User: A lone tryptophan sits among tyrosines and leucines in a mostly helical site on my target, the HigA family addiction module antitoxin from Lactiplantibacillus pentosus.

Target sequence: MGKEIEYKDIIAFHPGGYIEELIAYLNITQAEFAQHVRLPTETISQIISGEASITLPMATKLADYTGISSQTWLNLQAKYDEKISEIENTSD

Starting nanobody: QLQLVESGGGLVQAGGSMRLSCAASGTDAIFAMGWHRQAPGKQRELVAKIVVSEIDYDDSVKGRFTISRDNTKNTVYLQMNSLKVEDTAVYYCAARDLLLGRPEYWGQGTQVTVSS

How should I read the comparisons?

Advisor: All structures and outcomes here are computed predictions, untested by experiment. Each variant carries replacements in the binder and is compared with the reference, the best design so far. Numbering is sequential along each chain and follows no antibody scheme.

User: Would R to I at position 96, with L to V at position 98, hurt binding?

Advisor: Yes, it's predicted to hurt badly. In the starting CDR3, R96 hydrogen-bonds to and lies against target Y25, while L98 meets target Y18 and I68. The variant cannot be placed reliably, so its contacts are unknown and neither replacement can be singled out.

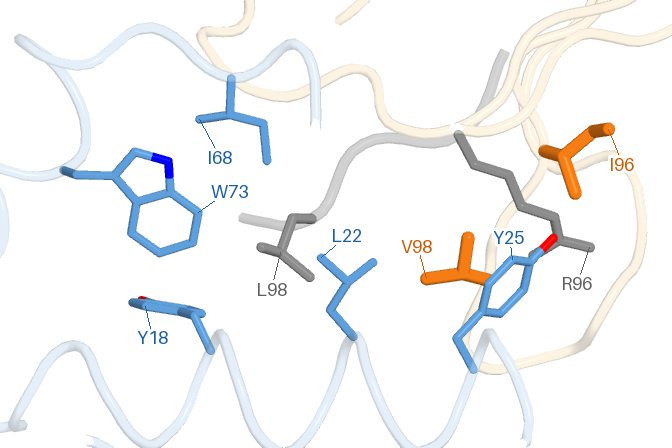
R to I at position 96 and L to V at position 98, overlaid on the earlier pose, with old side chains gray, new ones orange, and target Y18, Y25 and I68 blue. In every panel, a dashed line is a polar contact in that particular model; the description keeps to bonds found in a majority of the models.

User: True or false: V to I at position 51, with V to A at position 52, would favor binding.

Advisor: True, as modelled, and this becomes the reference. In CDR2, position 51 moves from target Y25 to L26, and position 52 from target L26 and Y65 to Y65 and T66. Binder S53 gains a backbone-to-backbone hydrogen bond with target Y65, the backbone of binder D28 bonds to target T72, and binder F31 reaches target I68. The pair may let the loop settle closer.

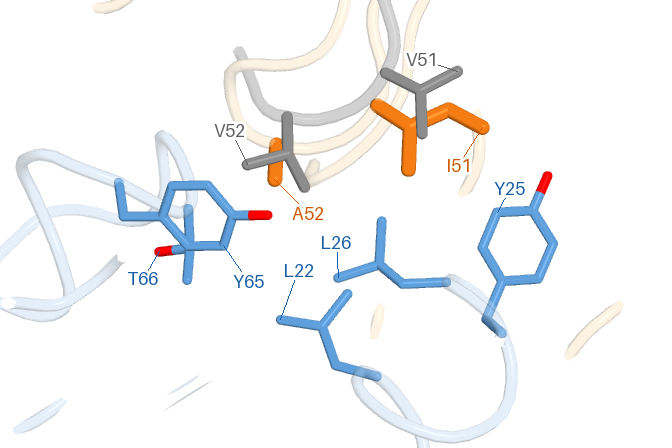
V to I at position 51 and V to A at position 52, with target Y25, L26, Y65 and T66.

User: Does the variant with L to F at both positions 98 and 99 gain or lose affinity?

Advisor: It loses predicted affinity. Binder F98 keeps target Y18 and I68 and adds W73, while binder F99 keeps target Y18 but gives up L76. Despite additional contacts elsewhere, the rigid rings may fit this hydrophobic patch less well than leucines.

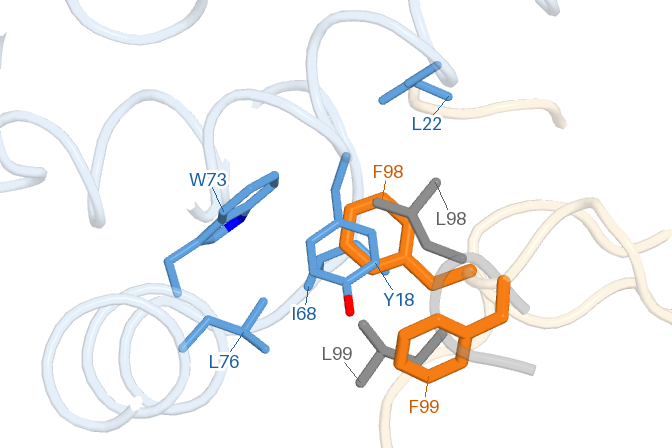
L to F at positions 98 and 99, with target Y18, I68, W73 and L76.

User: Classify R to K at position 96: enhancing, neutral, or detrimental?

Advisor: Neutral in the prediction, so the reference keeps arginine. Both side chains rest against target Y25, suggesting that either long, positively charged residue can cover that ring.

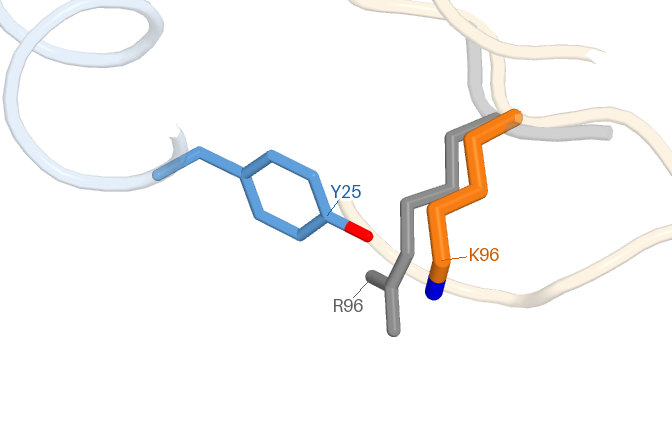
R to K at position 96, with target Y25.

User: Would F to I at position 31, with L to W at position 98, hurt binding?

Advisor: Yes, a large loss is expected. Position 31 in CDR1 retains target L22 and I68 but trades Y25 for T66. Binder W98 meets target Y18 and I68, as leucine does. Lost aromatic packing or added bulk could be responsible.

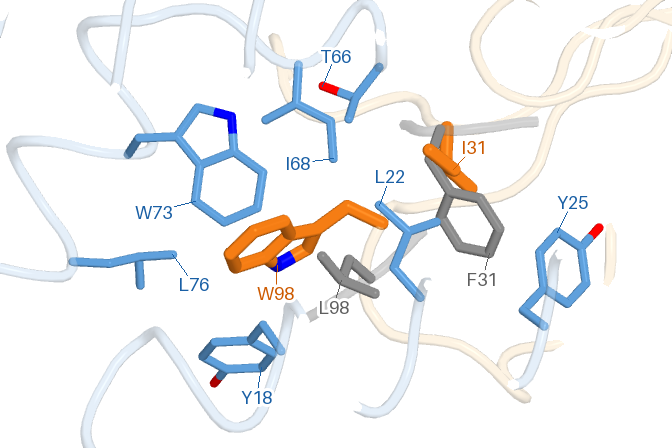
F to I at position 31 and L to W at position 98, with target Y18, L22, Y25 and I68.

User: True or false: A to G at position 52 would favor binding.

Advisor: False; it is predicted to disfavor binding. Alanine sits against target Y65 and T66, whereas glycine only grazes them and G67. Binder E54 also loses its hydrogen bond to target Y65, although binder S53 gains one to the backbone of target D64. The methyl group probably supplies packing and restrains the loop.

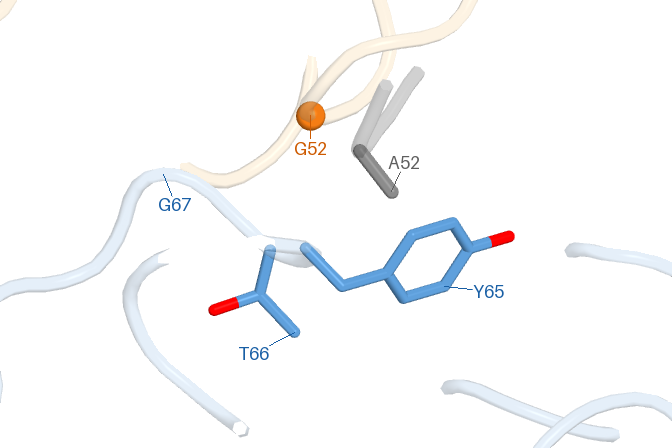
A to G at position 52, with target Y65, T66 and G67.

User: Tell me whether P to E at position 103 gains or loses affinity.

Advisor: It gains predicted affinity and is carried forward. Neither residue at this CDR3 position touches the target consistently. Binder S53 gains a hydrogen bond to the backbone of target D64, but that also appears in losing variants, so the contacts don't explain the gain.

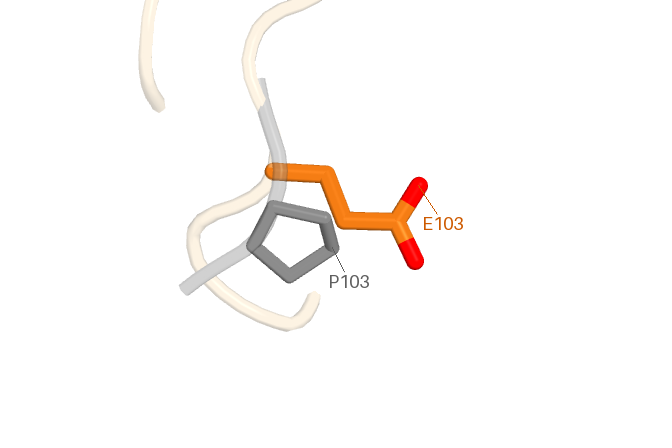
P to E at position 103, with no target residue near enough to draw.

User: How would you classify D to Y at position 28, with A to H at position 29?

Advisor: Detrimental, as computed. In CDR1, D28 touches target T72 and hydrogen-bonds to it through its own backbone, while tyrosine finds no lasting contact. Position 29 moves from target I68 to T72, and binder framework residues R69 and N71 let go of target G67. Larger side chains may disturb how this edge sits.

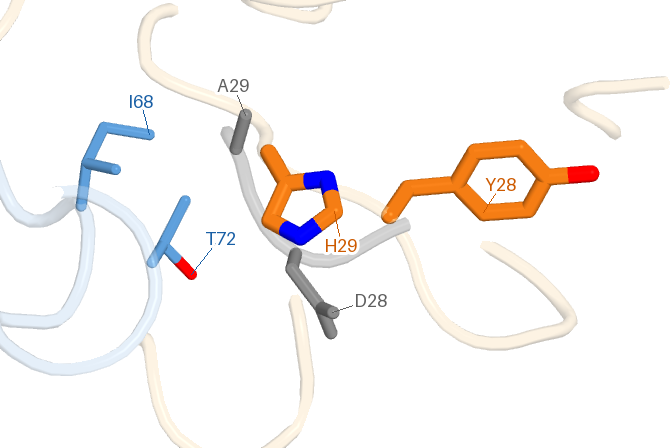
D to Y at position 28 and A to H at position 29, with target I68 and T72.

User: Would E to F at position 54 hurt how the binder sticks?

Advisor: Yes, it's predicted to hurt. This CDR2 glutamate hydrogen-bonds to target Y65, whereas phenylalanine nestles among target L22, L26 and Y65. The binder shifts, gaining some contacts but losing those of its D28, A29 and F31 with target T72, I68 and Y25, respectively. The new hydrophobic packing apparently fails to repay that rearrangement.

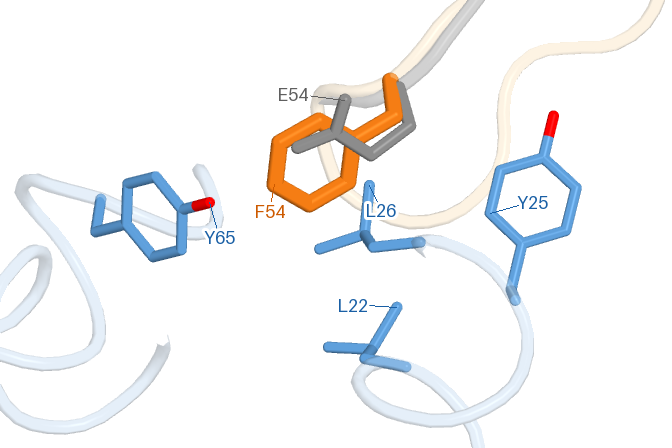
E to F at position 54, with the old binder overlaid on the new pose beside target L22, L26 and Y65.

User: True or false: S to R at position 53, with E to L at position 54, would favor binding.

Advisor: False; modelled binding is far weaker. Binder R53 still touches target Y65 and bonds to the backbone of D64, but lacks serine's hydrogen bonds to the Y65 backbone. Binder L54 loses glutamate's bond to that tyrosine and makes no stable contact. Together they seem to strip away CDR2's polar anchoring.

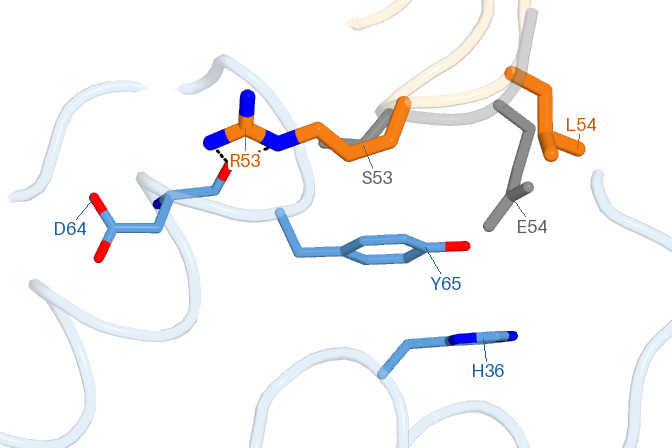
S to R at position 53 and E to L at position 54, with target H36, D64 and Y65.

User: Does R to L at position 102 gain or lose affinity?

Advisor: It gains affinity in the prediction and becomes the reference. This CDR3 arginine forms a salt bridge with target E21, while leucine only brushes target E21 and Y25. Some CDR2 packing against target L26 and T66 also disappears. These contacts don't account for the improvement, though salt bridges can be worth little when water competes for the charges.

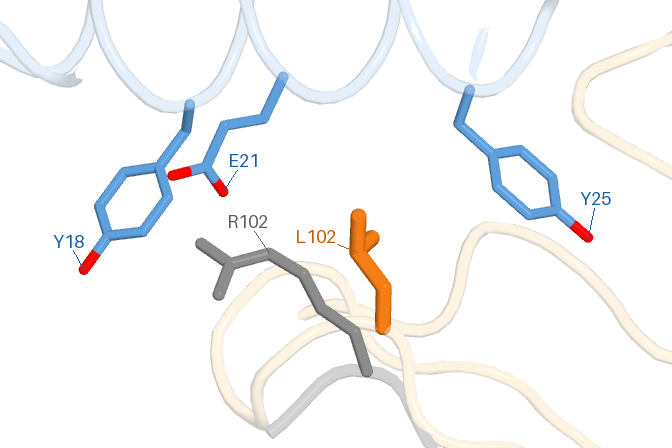
R to L at position 102, with target Y18, E21 and Y25.

User: Classify L to F at position 98 on its own: enhancing, neutral, or detrimental?

Advisor: Strongly detrimental to computed affinity. Phenylalanine keeps leucine's contacts with target Y18, L22 and I68 and adds W73, but binder A29 leaves target I68 and binder N71 leaves target G67. The ring may prop the neighboring surfaces apart.

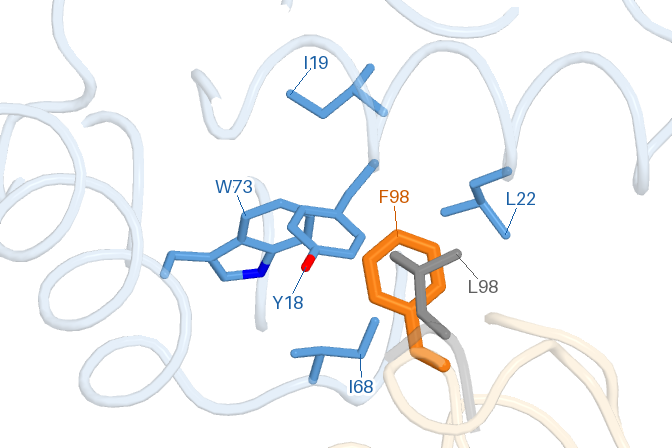
L to F at position 98, with target Y18, L22, I68 and W73.

User: Would L to F at position 99 alone hurt binding?

Advisor: Yes, the predicted loss is large. Both residues contact target Y18 and L76, while binder A29 again loses target I68. Poor shape matching is plausible, but the contacts don't explain why each single replacement costs more than the pair does against an earlier reference.

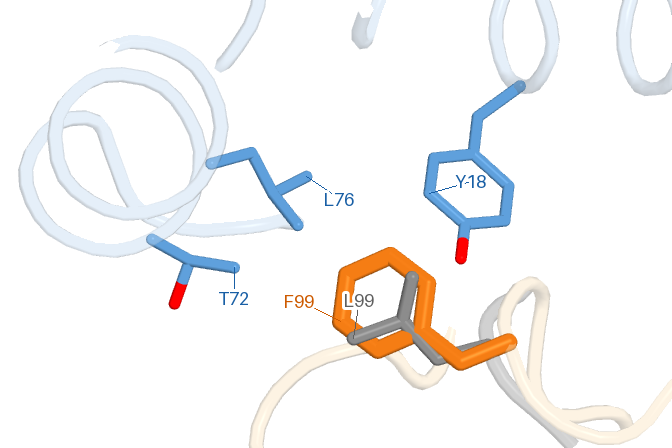
L to F at position 99, with target Y18, T72 and L76.

User: True or false: A to R at position 52 would favor binding.

Advisor: False; it is expected to disfavor binding sharply. Arginine keeps target Y65 and adds T66, but binder S53 loses its bond to target D64 and its backbone pairing with Y65. Binder A29 also leaves target I68. A long side chain probably obstructs the close approach those backbone bonds need.

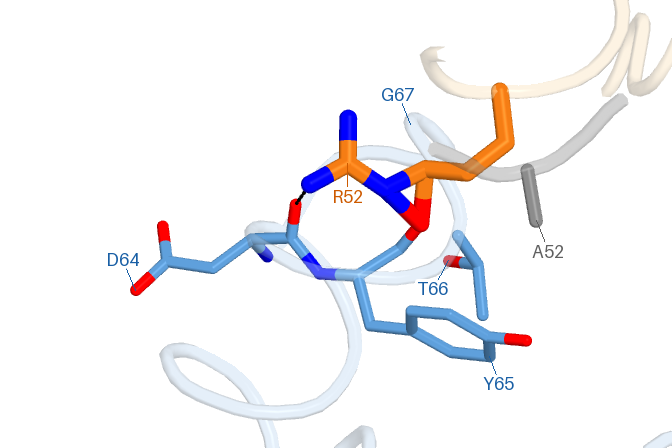
A to R at position 52, with target D64, Y65, T66 and G67.

User: Tell me whether D to I at position 28, with A to Q at position 29, gains or loses affinity.

Advisor: It loses a great deal of predicted affinity. Position 28 gives up its backbone bond to target T72. Binder Q29 keeps alanine's contact with target I68 and adds hydrogen bonds to S69 and T72, but the binder moves, and its F31 loses target L22, Y25 and I68. The new polar bonds seem a poor exchange for that packing.

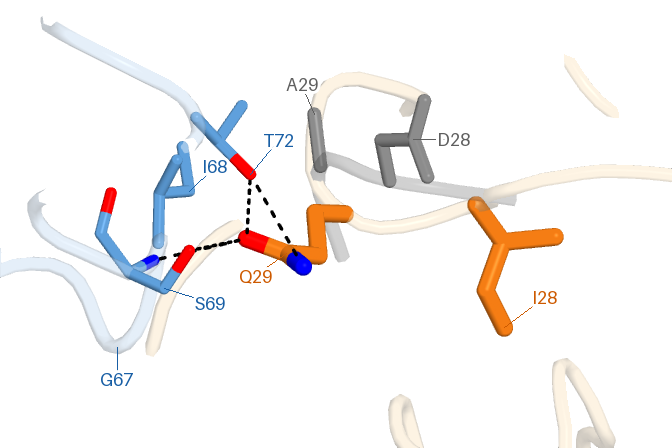
D to I at position 28 and A to Q at position 29, with target I68, S69 and T72.

User: How would you classify F to Y at position 31, with S to R at position 53?

Advisor: Highly detrimental, as modelled. Binder Y31 retains phenylalanine's partners, target L22, Y25 and I68, while binder R53 again lacks serine's bonds to the backbone of target Y65. That repetition casts suspicion on arginine, but it is never tried alone, and burying tyrosine's hydroxyl could also be costly.

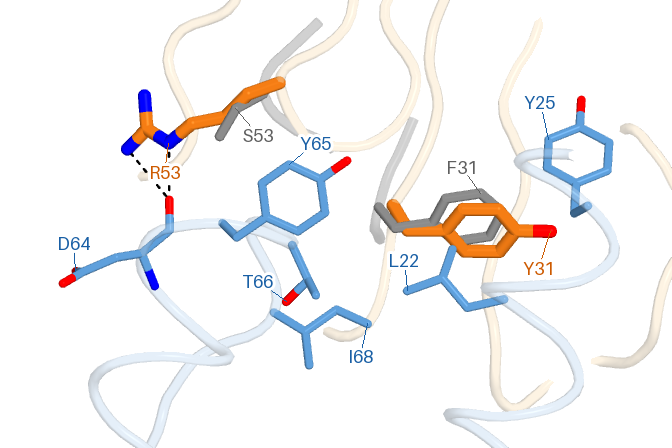
F to Y at position 31 and S to R at position 53, with target L22, Y25, D64 and Y65.

User: Would I to F at position 51 hurt binding?

Advisor: Yes, it's predicted to hurt severely. Isoleucine leans on target Y25, and phenylalanine on target L26 instead. Isoleucine also meets L26 in an earlier improved variant, so the ring's size or shape is a likelier cause than the change of partner.

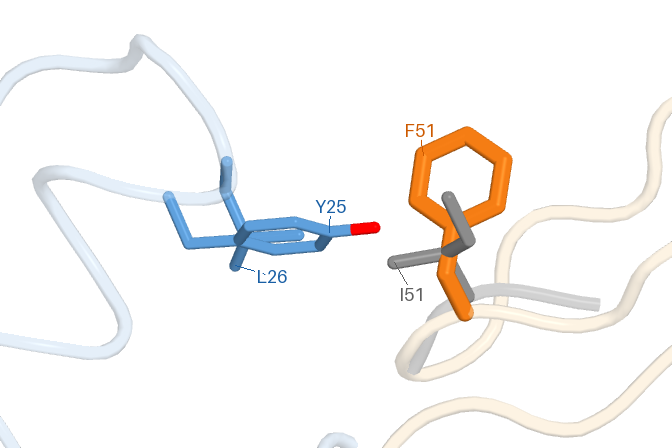
I to F at position 51, with target Y25 and L26.

User: Which design comes out best overall?

Advisor: The one carrying V to I at position 51, V to A at position 52, R to L at position 102 and P to E at position 103. It is predicted to bind far better than the start, with moderate confidence in the modelled interface.

Final sequence: QLQLVESGGGLVQAGGSMRLSCAASGTDAIFAMGWHRQAPGKQRELVAKIIASEIDYDDSVKGRFTISRDNTKNTVYLQMNSLKVEDTAVYYCAARDLLLGLEEYWGQGTQVTVSS

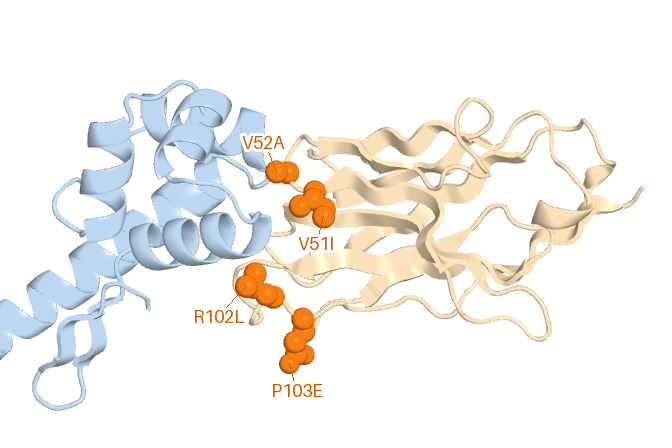
The final complex, with the target pale blue, the binder pale orange, and side chains that differ from the start as orange spheres.

User: What does this target want from a binder?

Advisor: The predictions favor closely fitted hydrophobic side chains bordered by backbone hydrogen bonds. Binder F31 covers target L22, Y25 and I68, while leucines at positions 98 and 99 cover target Y18 and its neighbors. Binder I51 and R96 meet target Y25, with lysine about as good at 96.

At the border, they favor binder A52 and S53, small residues that appear to permit bonding to the backbone of target D64 and Y65. Binder D28 and A29 sit at target T72 and I68, and framework R69 and N71 at target G67. Binder E54, L102 and E103 are also favored, though none has a firm contact in the final model.

They disfavor aromatic replacements at 51, 54, 98 and 99, glycine or arginine at 52, and enlarging 28 and 29 together. Added contacts tend not to pay when they displace CDR1 or break CDR2's backbone bonds.